# Side-chain substitutions in a minibinder against a bacterial UPF0102 protein

A tryptophan near the C-terminus of the bacterial UPF0102 protein SAMN05660206_108129 marked one side of the site examined here, which also comprised a strand edge and a helix rich in charged residues. The binder was an 85-residue miniprotein. All structures and outcomes below were predicted by computation, not measured by experiment.

Target sequence: MATHLQLGQFGEQEAKRYLEAQAYQILATNWRYKHWEVDIIAKDADILVFVEVKIRTSTAFGEPFSFVDERKQRNLIKAAEAYLRINGHEGDIRFDIVSIHVQNNKEANVQLIKDAFWSN

Starting binder sequence: MRRYPPGTRAPARVFLDVIGPDLAYLFTRYEIGGETRQYVFPMPIPPRPLTDAEIEALFAEAIRRAEARTGIRLTVLETRPIARR

Co-folded model of the target and the binder:
């Protein structure tokens, strides 16, 4: 039986594998600086992508897999700005969501939502 | 680097986020080929409230940089601050 921590690690590994299969170049996982966190930072061709990974083990009533609330969106944008500042990056960016639905022990359904939200 | 035919035009919006006393980020969000892109770069700013002319100059520079990098001509639909507390 997977613990909550093990399920999160599984989800991030599955997201990484899926993104690599989509020809993303993974730059960092679990990126942290001060209070900023980003699950995955990657390149999709020339676009720098900040990825939020969502994992669920069942289809629950409520929010869609692609939903990221406004507070989380703002936090991700601020984390992206911190990353850009530290690395001196200039160029195209994007925010993606990887939703992972684990329904059976064997199958993970992965949905990639490109450009899931924008700077606001 | 993305490639677009010469003379390609796209609608755009430019957003300013002041993140410190002397630093702003400029986000140019543009739509092309059914996709939305954001070009982002930092700009040093004076550590004081910016004048309207200074703000307009930042937006103009954001457009110029995005056009130079992408080769796309941008039709600006809106400019505004991106984040306030």
């Amino acid at each position: 039986m997977a613990t909550h921590l093990q399920l999160g690690q599984f989800g991030e590994q599955e997201a990484k594998r899926y993104l690599e299969a989509q020809a993303y170049q993974i730059l960092a996982t679990n990126w942290r600086y001060k209070h900023w966190e980003v699950d995955i930072i990657a390149k999709d061709a020339d676009i720098l992508v900040f990825v939020e990974v969502k994992i669920r083990t069942s289809t629950a009533f409520g929010e869609p897999f692609s939903f990221v609330d406004e507070r989380k969106q703002r936090n991700l944008i601020k984390a992206a700005e911190a990353y850009l500042r530290i690395n001196g990056h200039e160029g195209d960016i994007r925010f993606d969501i990887v939703s992972i639905h684990v329904q059976n022990n064997k199958e993970a359904n992965v949905q990639l939502i490109k450009d899931a939200f924008w700077s606001n | 680097m993305r490639r677009y035919p010469p003379g390609t035009r796209a609608p755009a919006r430019v957003f300013l986020d002041v993140i410190g006393p002397d630093l702003a980020y400029l986000f140019t969000r543009y739509e092309i080929g059914g996709e939305t892109r954001q070009y982002v770069f930092p700009m040093p700013i004076p550590p004081r409230p910016l004048t309207d002319a200074e703000i307009e100059a930042l937006f103009a520079e954001a457009i110029r940089r995005a056009e130079a990098r992408t080769g796309i001509r941008l039709t600006v639909l809106e400019t505004r601050p991106i984040a306030r507390r």

In the starting complex, Q38 and V40 of the binder's third strand formed backbone hydrogen bonds with target I93 and G91. Its second strand laid L23, Y25 and F27 against the target helix, while binder F15, R29 and Q38 met the tryptophan, W118. Each step modified the best design so far, termed the parent.

## 1. G20D

With G20D installed, the design was predicted to be a superior binder. The loop glycine had made no lasting contact, whereas aspartate formed a salt bridge with target R85, and neighbouring binder I19 settled against target E81. The charge pair probably outweighed the lost packing of binder Y25 against target R85. G20D was carried forward.

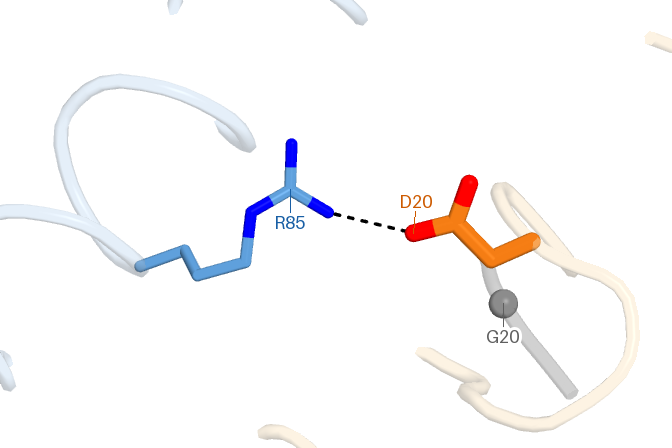
G20D beside target R85, with the old residue in gray, the new in orange and the target in blue. Dashes in these pictures mark polar contacts in a single prediction; only those that persist from model to model count as bonds in the text.

## 2. Y39F

Grafting Y39F onto the parent greatly loosened its modelled grip. The third-strand tyrosine had rested against target E90 and G91, and the variant could not be placed reliably. The missing hydroxyl presumably mattered on this polar edge, although the parent's packing did not explain so large a loss.

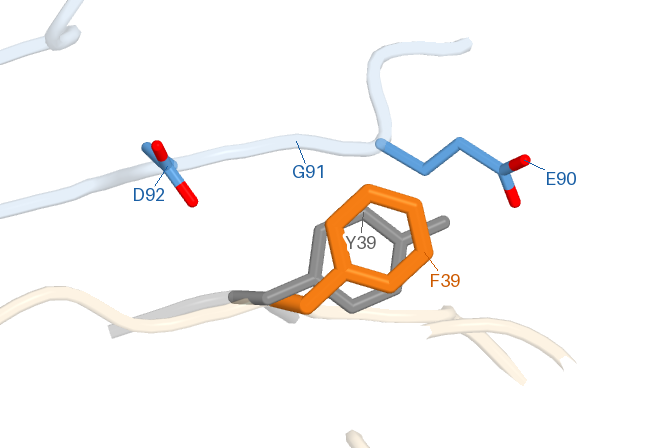
Y39F overlaid on the parent's pose, with target E90, G91 and D92.

## 3. R84D

The R84D substitution was about neutral for predicted binding. Neither side chain at this terminal loop position engaged the target steadily, which probably made the charge reversal tolerable. Binder I82 lost contact with target W118, and the parent was retained.

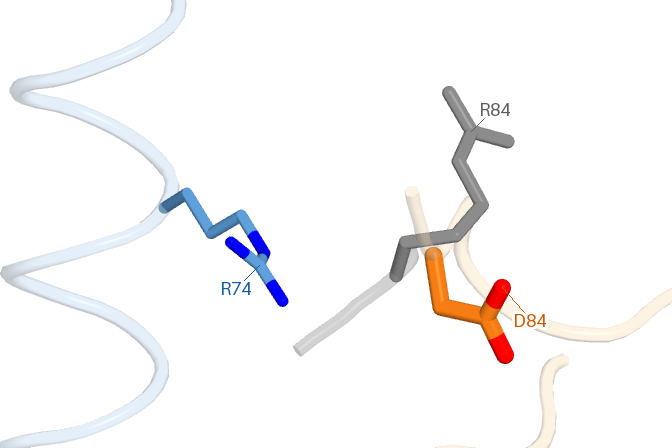
R84D, shown with target R74.

## 4. D20S

The computed effect of D20S on binding, judged against the parent, was a reduction. The loop aspartate had paired with target R85, and the serine variant had no dependable binding mode. Since glycine had also ranked below aspartate, negative charge appeared to be the useful property.

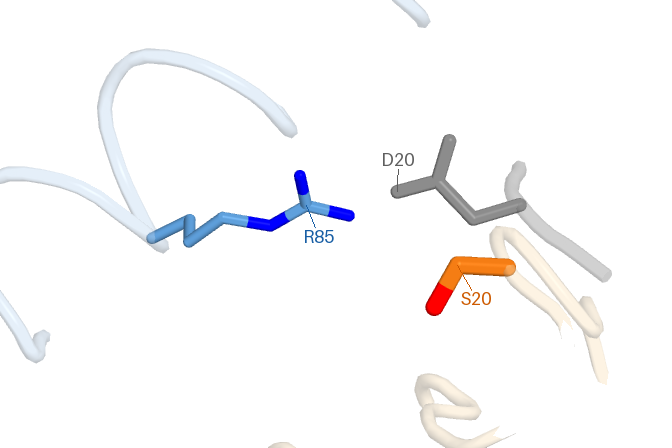
D20S, shown with target R85.

## 5. I19Q and R65Y

When I19Q and R65Y were introduced, the parent remained by far the better predicted binder. Its loop residue I19 had lain against target K78 and E81, and its helical R65 had formed a salt bridge with target E90. The variant's placement was uncertain, and losing either the nonpolar packing or the charge could have been responsible.

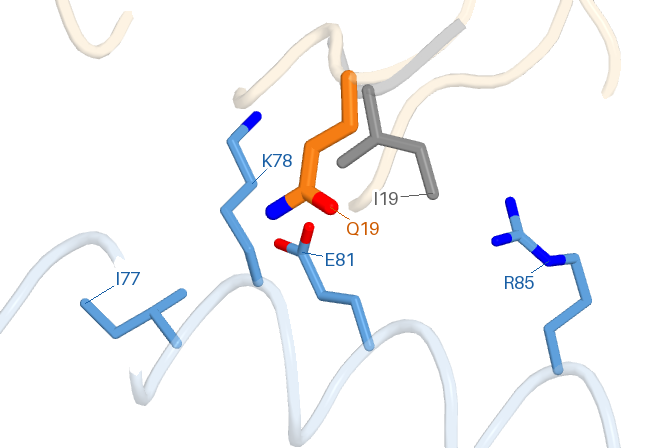
I19Q overlaid on the parent's pose, with target I77, K78, E81 and R85.

## 6. R37K

With R37K in place, the design was predicted to be a far inferior binder. The third-strand arginine had bridged target D46 and D92 while touching target I47. Lysine preserved the charge but gave no convincing complex, suggesting that the broad guanidinium group was needed to span both carboxylates.

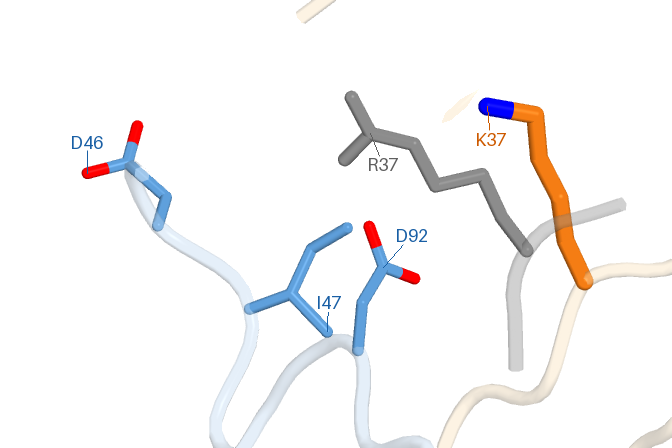
R37K, shown with target D46, I47 and D92.

## 7. L23F and F27Y

Adding L23F and F27Y to the parent greatly improved its modelled grip. On the second strand, F23 lay against target R85, which leucine had only grazed. Y27 kept the ring contact with target E81, added a hydrogen bond to it, and met target S119 instead of I93 and W118.

Elsewhere, target W118 exchanged contacts with binder F15 and I82 for one with T36, and binder R29 lost its salt bridge to target D115. An aromatic face suits arginine and a hydroxyl suits glutamate, but the two contributions were not separated. Both substitutions were carried forward.

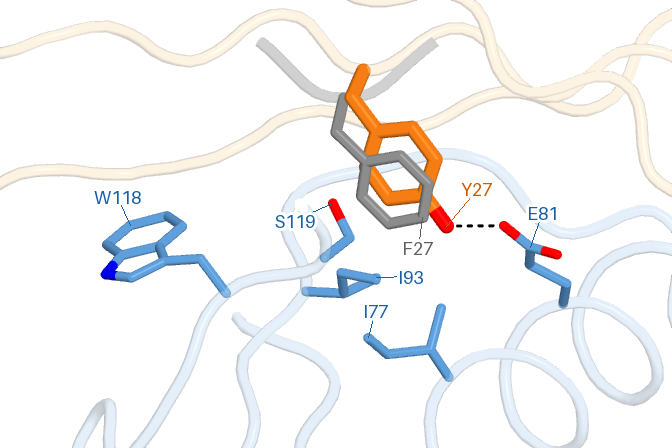
F27Y, shown with target I77, E81, I93, W118 and S119.

## 8. P42E

The P42E substitution severely hurt predicted binding. The third-strand proline had contacted target L84, and no reliable arrangement emerged for the variant. Glutamate may have been unsuitable beside that leucine and the acidic residues nearby, and it also removed proline's backbone constraint.

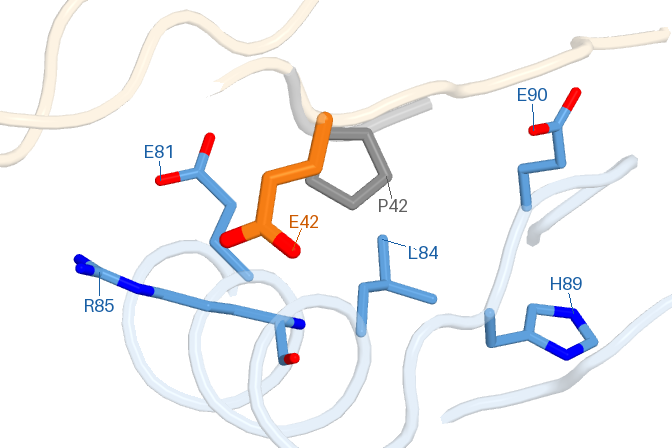
P42E overlaid on the parent's pose, with target E81, L84, R85, H89 and E90.

## 9. Q38W

Relative to the parent, the effect of Q38W was a large reduction in computed binding. Tryptophan preserved the backbone hydrogen bond to target I93 and the contact with W118, but lost the packing against I93. Binder T36 also parted from target W118. The bulky indole perhaps fitted poorly, even with strand pairing intact.

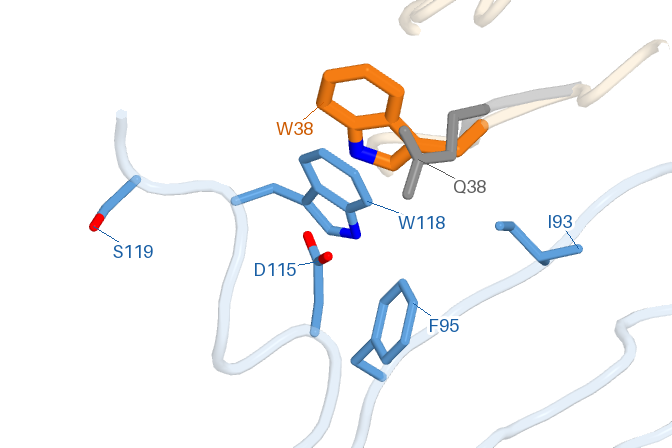
Q38W, shown with target I93, F95, D115, W118 and S119.

## 10. Y25R and R29A

Once Y25R and R29A were made, the parent was expected to be much the better binder. On its second strand, Y25 had touched target E81 and R85 and bonded to the E81 backbone, while R29 had engaged target W118 and N120. The variant lacked a trustworthy placement. Repulsion from target R85 and lost packing on W118 were both plausible causes.

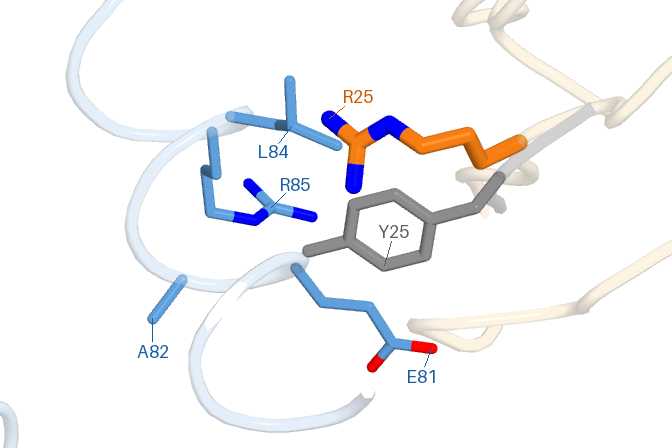
Y25R, shown with target E81, A82, L84 and R85.

## 11. F41S

With F41S installed, the design was predicted to bind better. The third-strand phenylalanine had simply leaned on target E90; serine kept that contact and added a hydrogen bond, while binder Y39 lost its own bond to the same glutamate. A small hydroxyl side chain probably suited the carboxylate better than a nonpolar ring. F41S was carried forward.

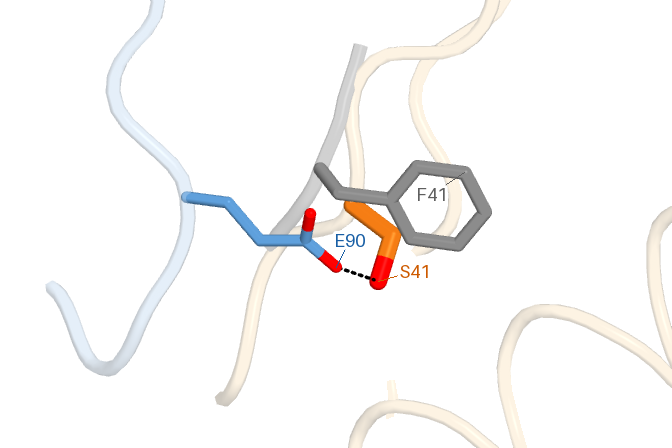
F41S, shown with target E90.

## 12. Y25I

Grafting Y25I onto the parent left its modelled grip essentially unchanged. Isoleucine gave up the hydrogen bond to the backbone of target E81 but packed against both E81 and L84, which may have compensated. Binder Y39 regained its bond to target E90, while binder I19 and S41 lost packing on target K78 and E90, respectively. The parent was retained.

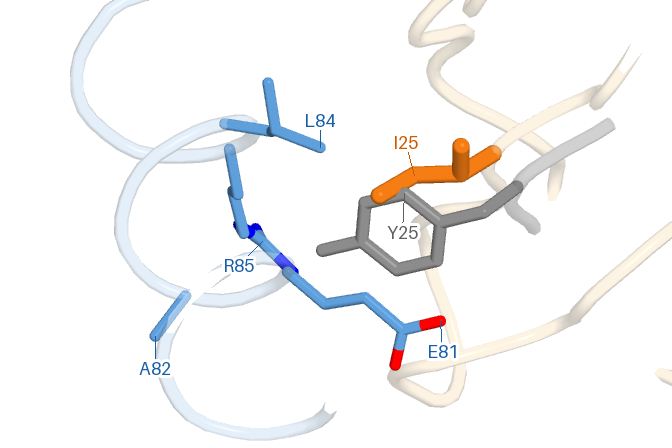
Y25I, shown with target E81, A82, L84 and R85.

## 13. F23Q and V40N

Together, F23Q and V40N badly hurt predicted binding. Binder F23 had covered target R85, and V40 had nestled against target L84 and I93 while pairing with the G91 backbone. No well-defined complex remained. Polar amides probably served these packing roles poorly, although neither substitution was tested alone.

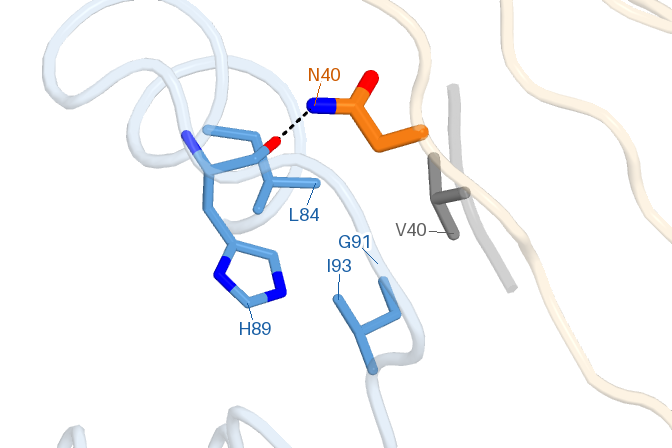
V40N, shown with target L84, H89, G91 and I93.

## 14. R3V and Y39S

The joint effect of R3V and Y39S was a reduction in computed binding. Loop position 3 lost only glancing contacts with target D46 and I47. S39 bonded to target D92 but gave up tyrosine's packing on E90 and G91, which binder R69 now contacted. Loss of the ring was a plausible cause, though it was not isolated.

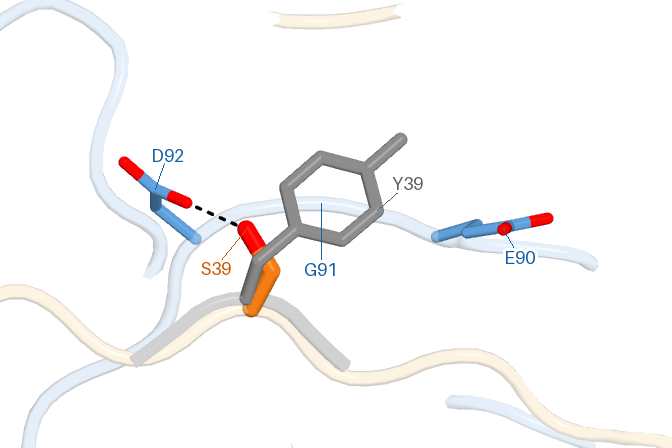
Y39S, shown with target E90, G91 and D92.

## 15. T36L

When T36L was introduced, the variant roughly matched the parent in predicted binding. The third-strand threonine had brushed target D115, whereas leucine reached target W118, and binder Y39 recovered its bond to target E90. These added contacts brought no evident benefit, and the parent was retained.

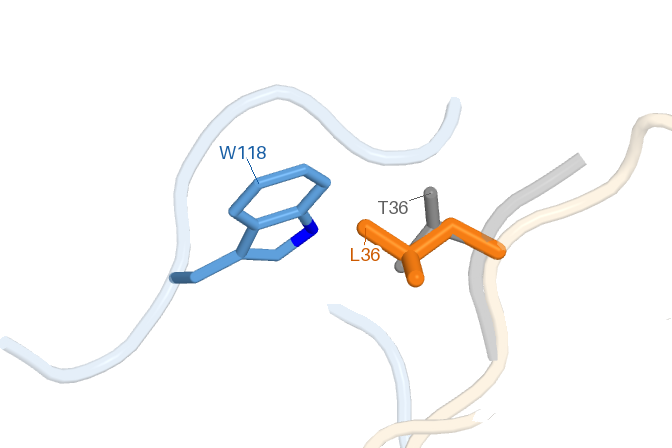
T36L, shown with target W118.

## 16. D17Q and R29K

With D17Q and R29K installed, the design was predicted to be an inferior binder. First-strand Q17 removed a like-charge approach to target E81, while K29 still touched target W118 but lacked arginine's hydrogen bond to N120. Binder D22 also lost its salt bridge to target R85, and binder I19 its contact with target K78. These losses may have outweighed the relieved repulsion, but could not be assigned to either substitution.

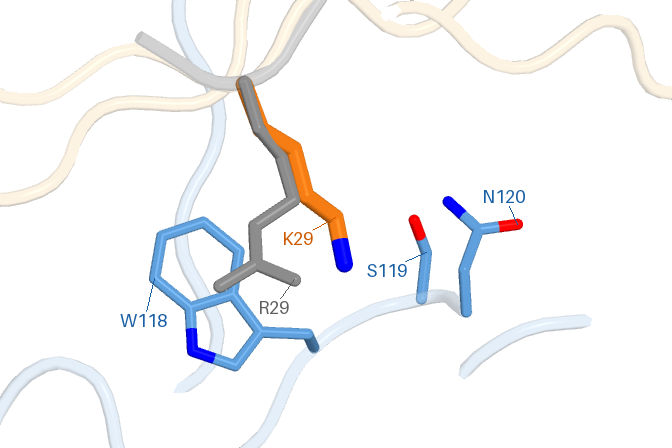
R29K, shown with target W118, S119 and N120.

## 17. R3F and I82M

Adding R3F and I82M to the parent left its modelled grip about the same. F3 lost arginine's marginal contacts with target D46 and I47, while M82 extended isoleucine's contact with target N120 to include S119. Both loop positions appeared peripheral, and neither substitution was kept.

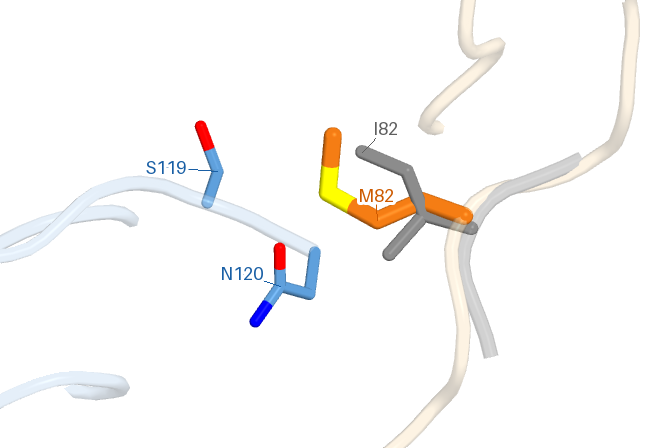
I82M, shown with target S119 and N120.

## The best design and the preferences of the target

The best design combined G20D, L23F, F27Y and F41S. It had a confidently modelled interface and was predicted to bind far better than the start.

Final binder sequence: MRRYPPGTRAPARVFLDVIDPDFAYLYTRYEIGGETRQYVSPMPIPPRPLTDAEIEALFAEAIRRAEARTGIRLTVLETRPIARR

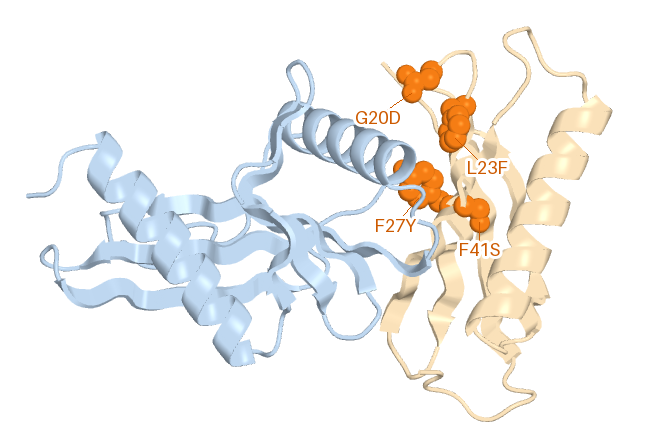
The final complex, with the target in pale blue, the binder in pale orange and side chains differing from the start as orange spheres.

Along the target's strand edge, the predictions favored backbone pairing through binder Q38 and V40, supported by arginine at 37 for target D92 and by tyrosine at 39, serine at 41 and proline at 42 around target E90. Against the helix, they favored aspartate at 20 for target R85, and phenylalanine at 23 together with tyrosine at 27 for target R85 and E81. Position 25 accepted tyrosine or isoleucine. Support for keeping the side chains of binder I19, R29, V40 and R65 came only from paired substitutions.

The predictions disfavored tryptophan at 38, glutamate at 42, loss of the charge at 20 and paired amides at 23 and 40. Changes at binder positions 36, 82 and 84 offered little, whereas even the conservative R37K and Y39F were costly, suggesting that the strand edge required a precise match of shape and hydrogen-bonding groups.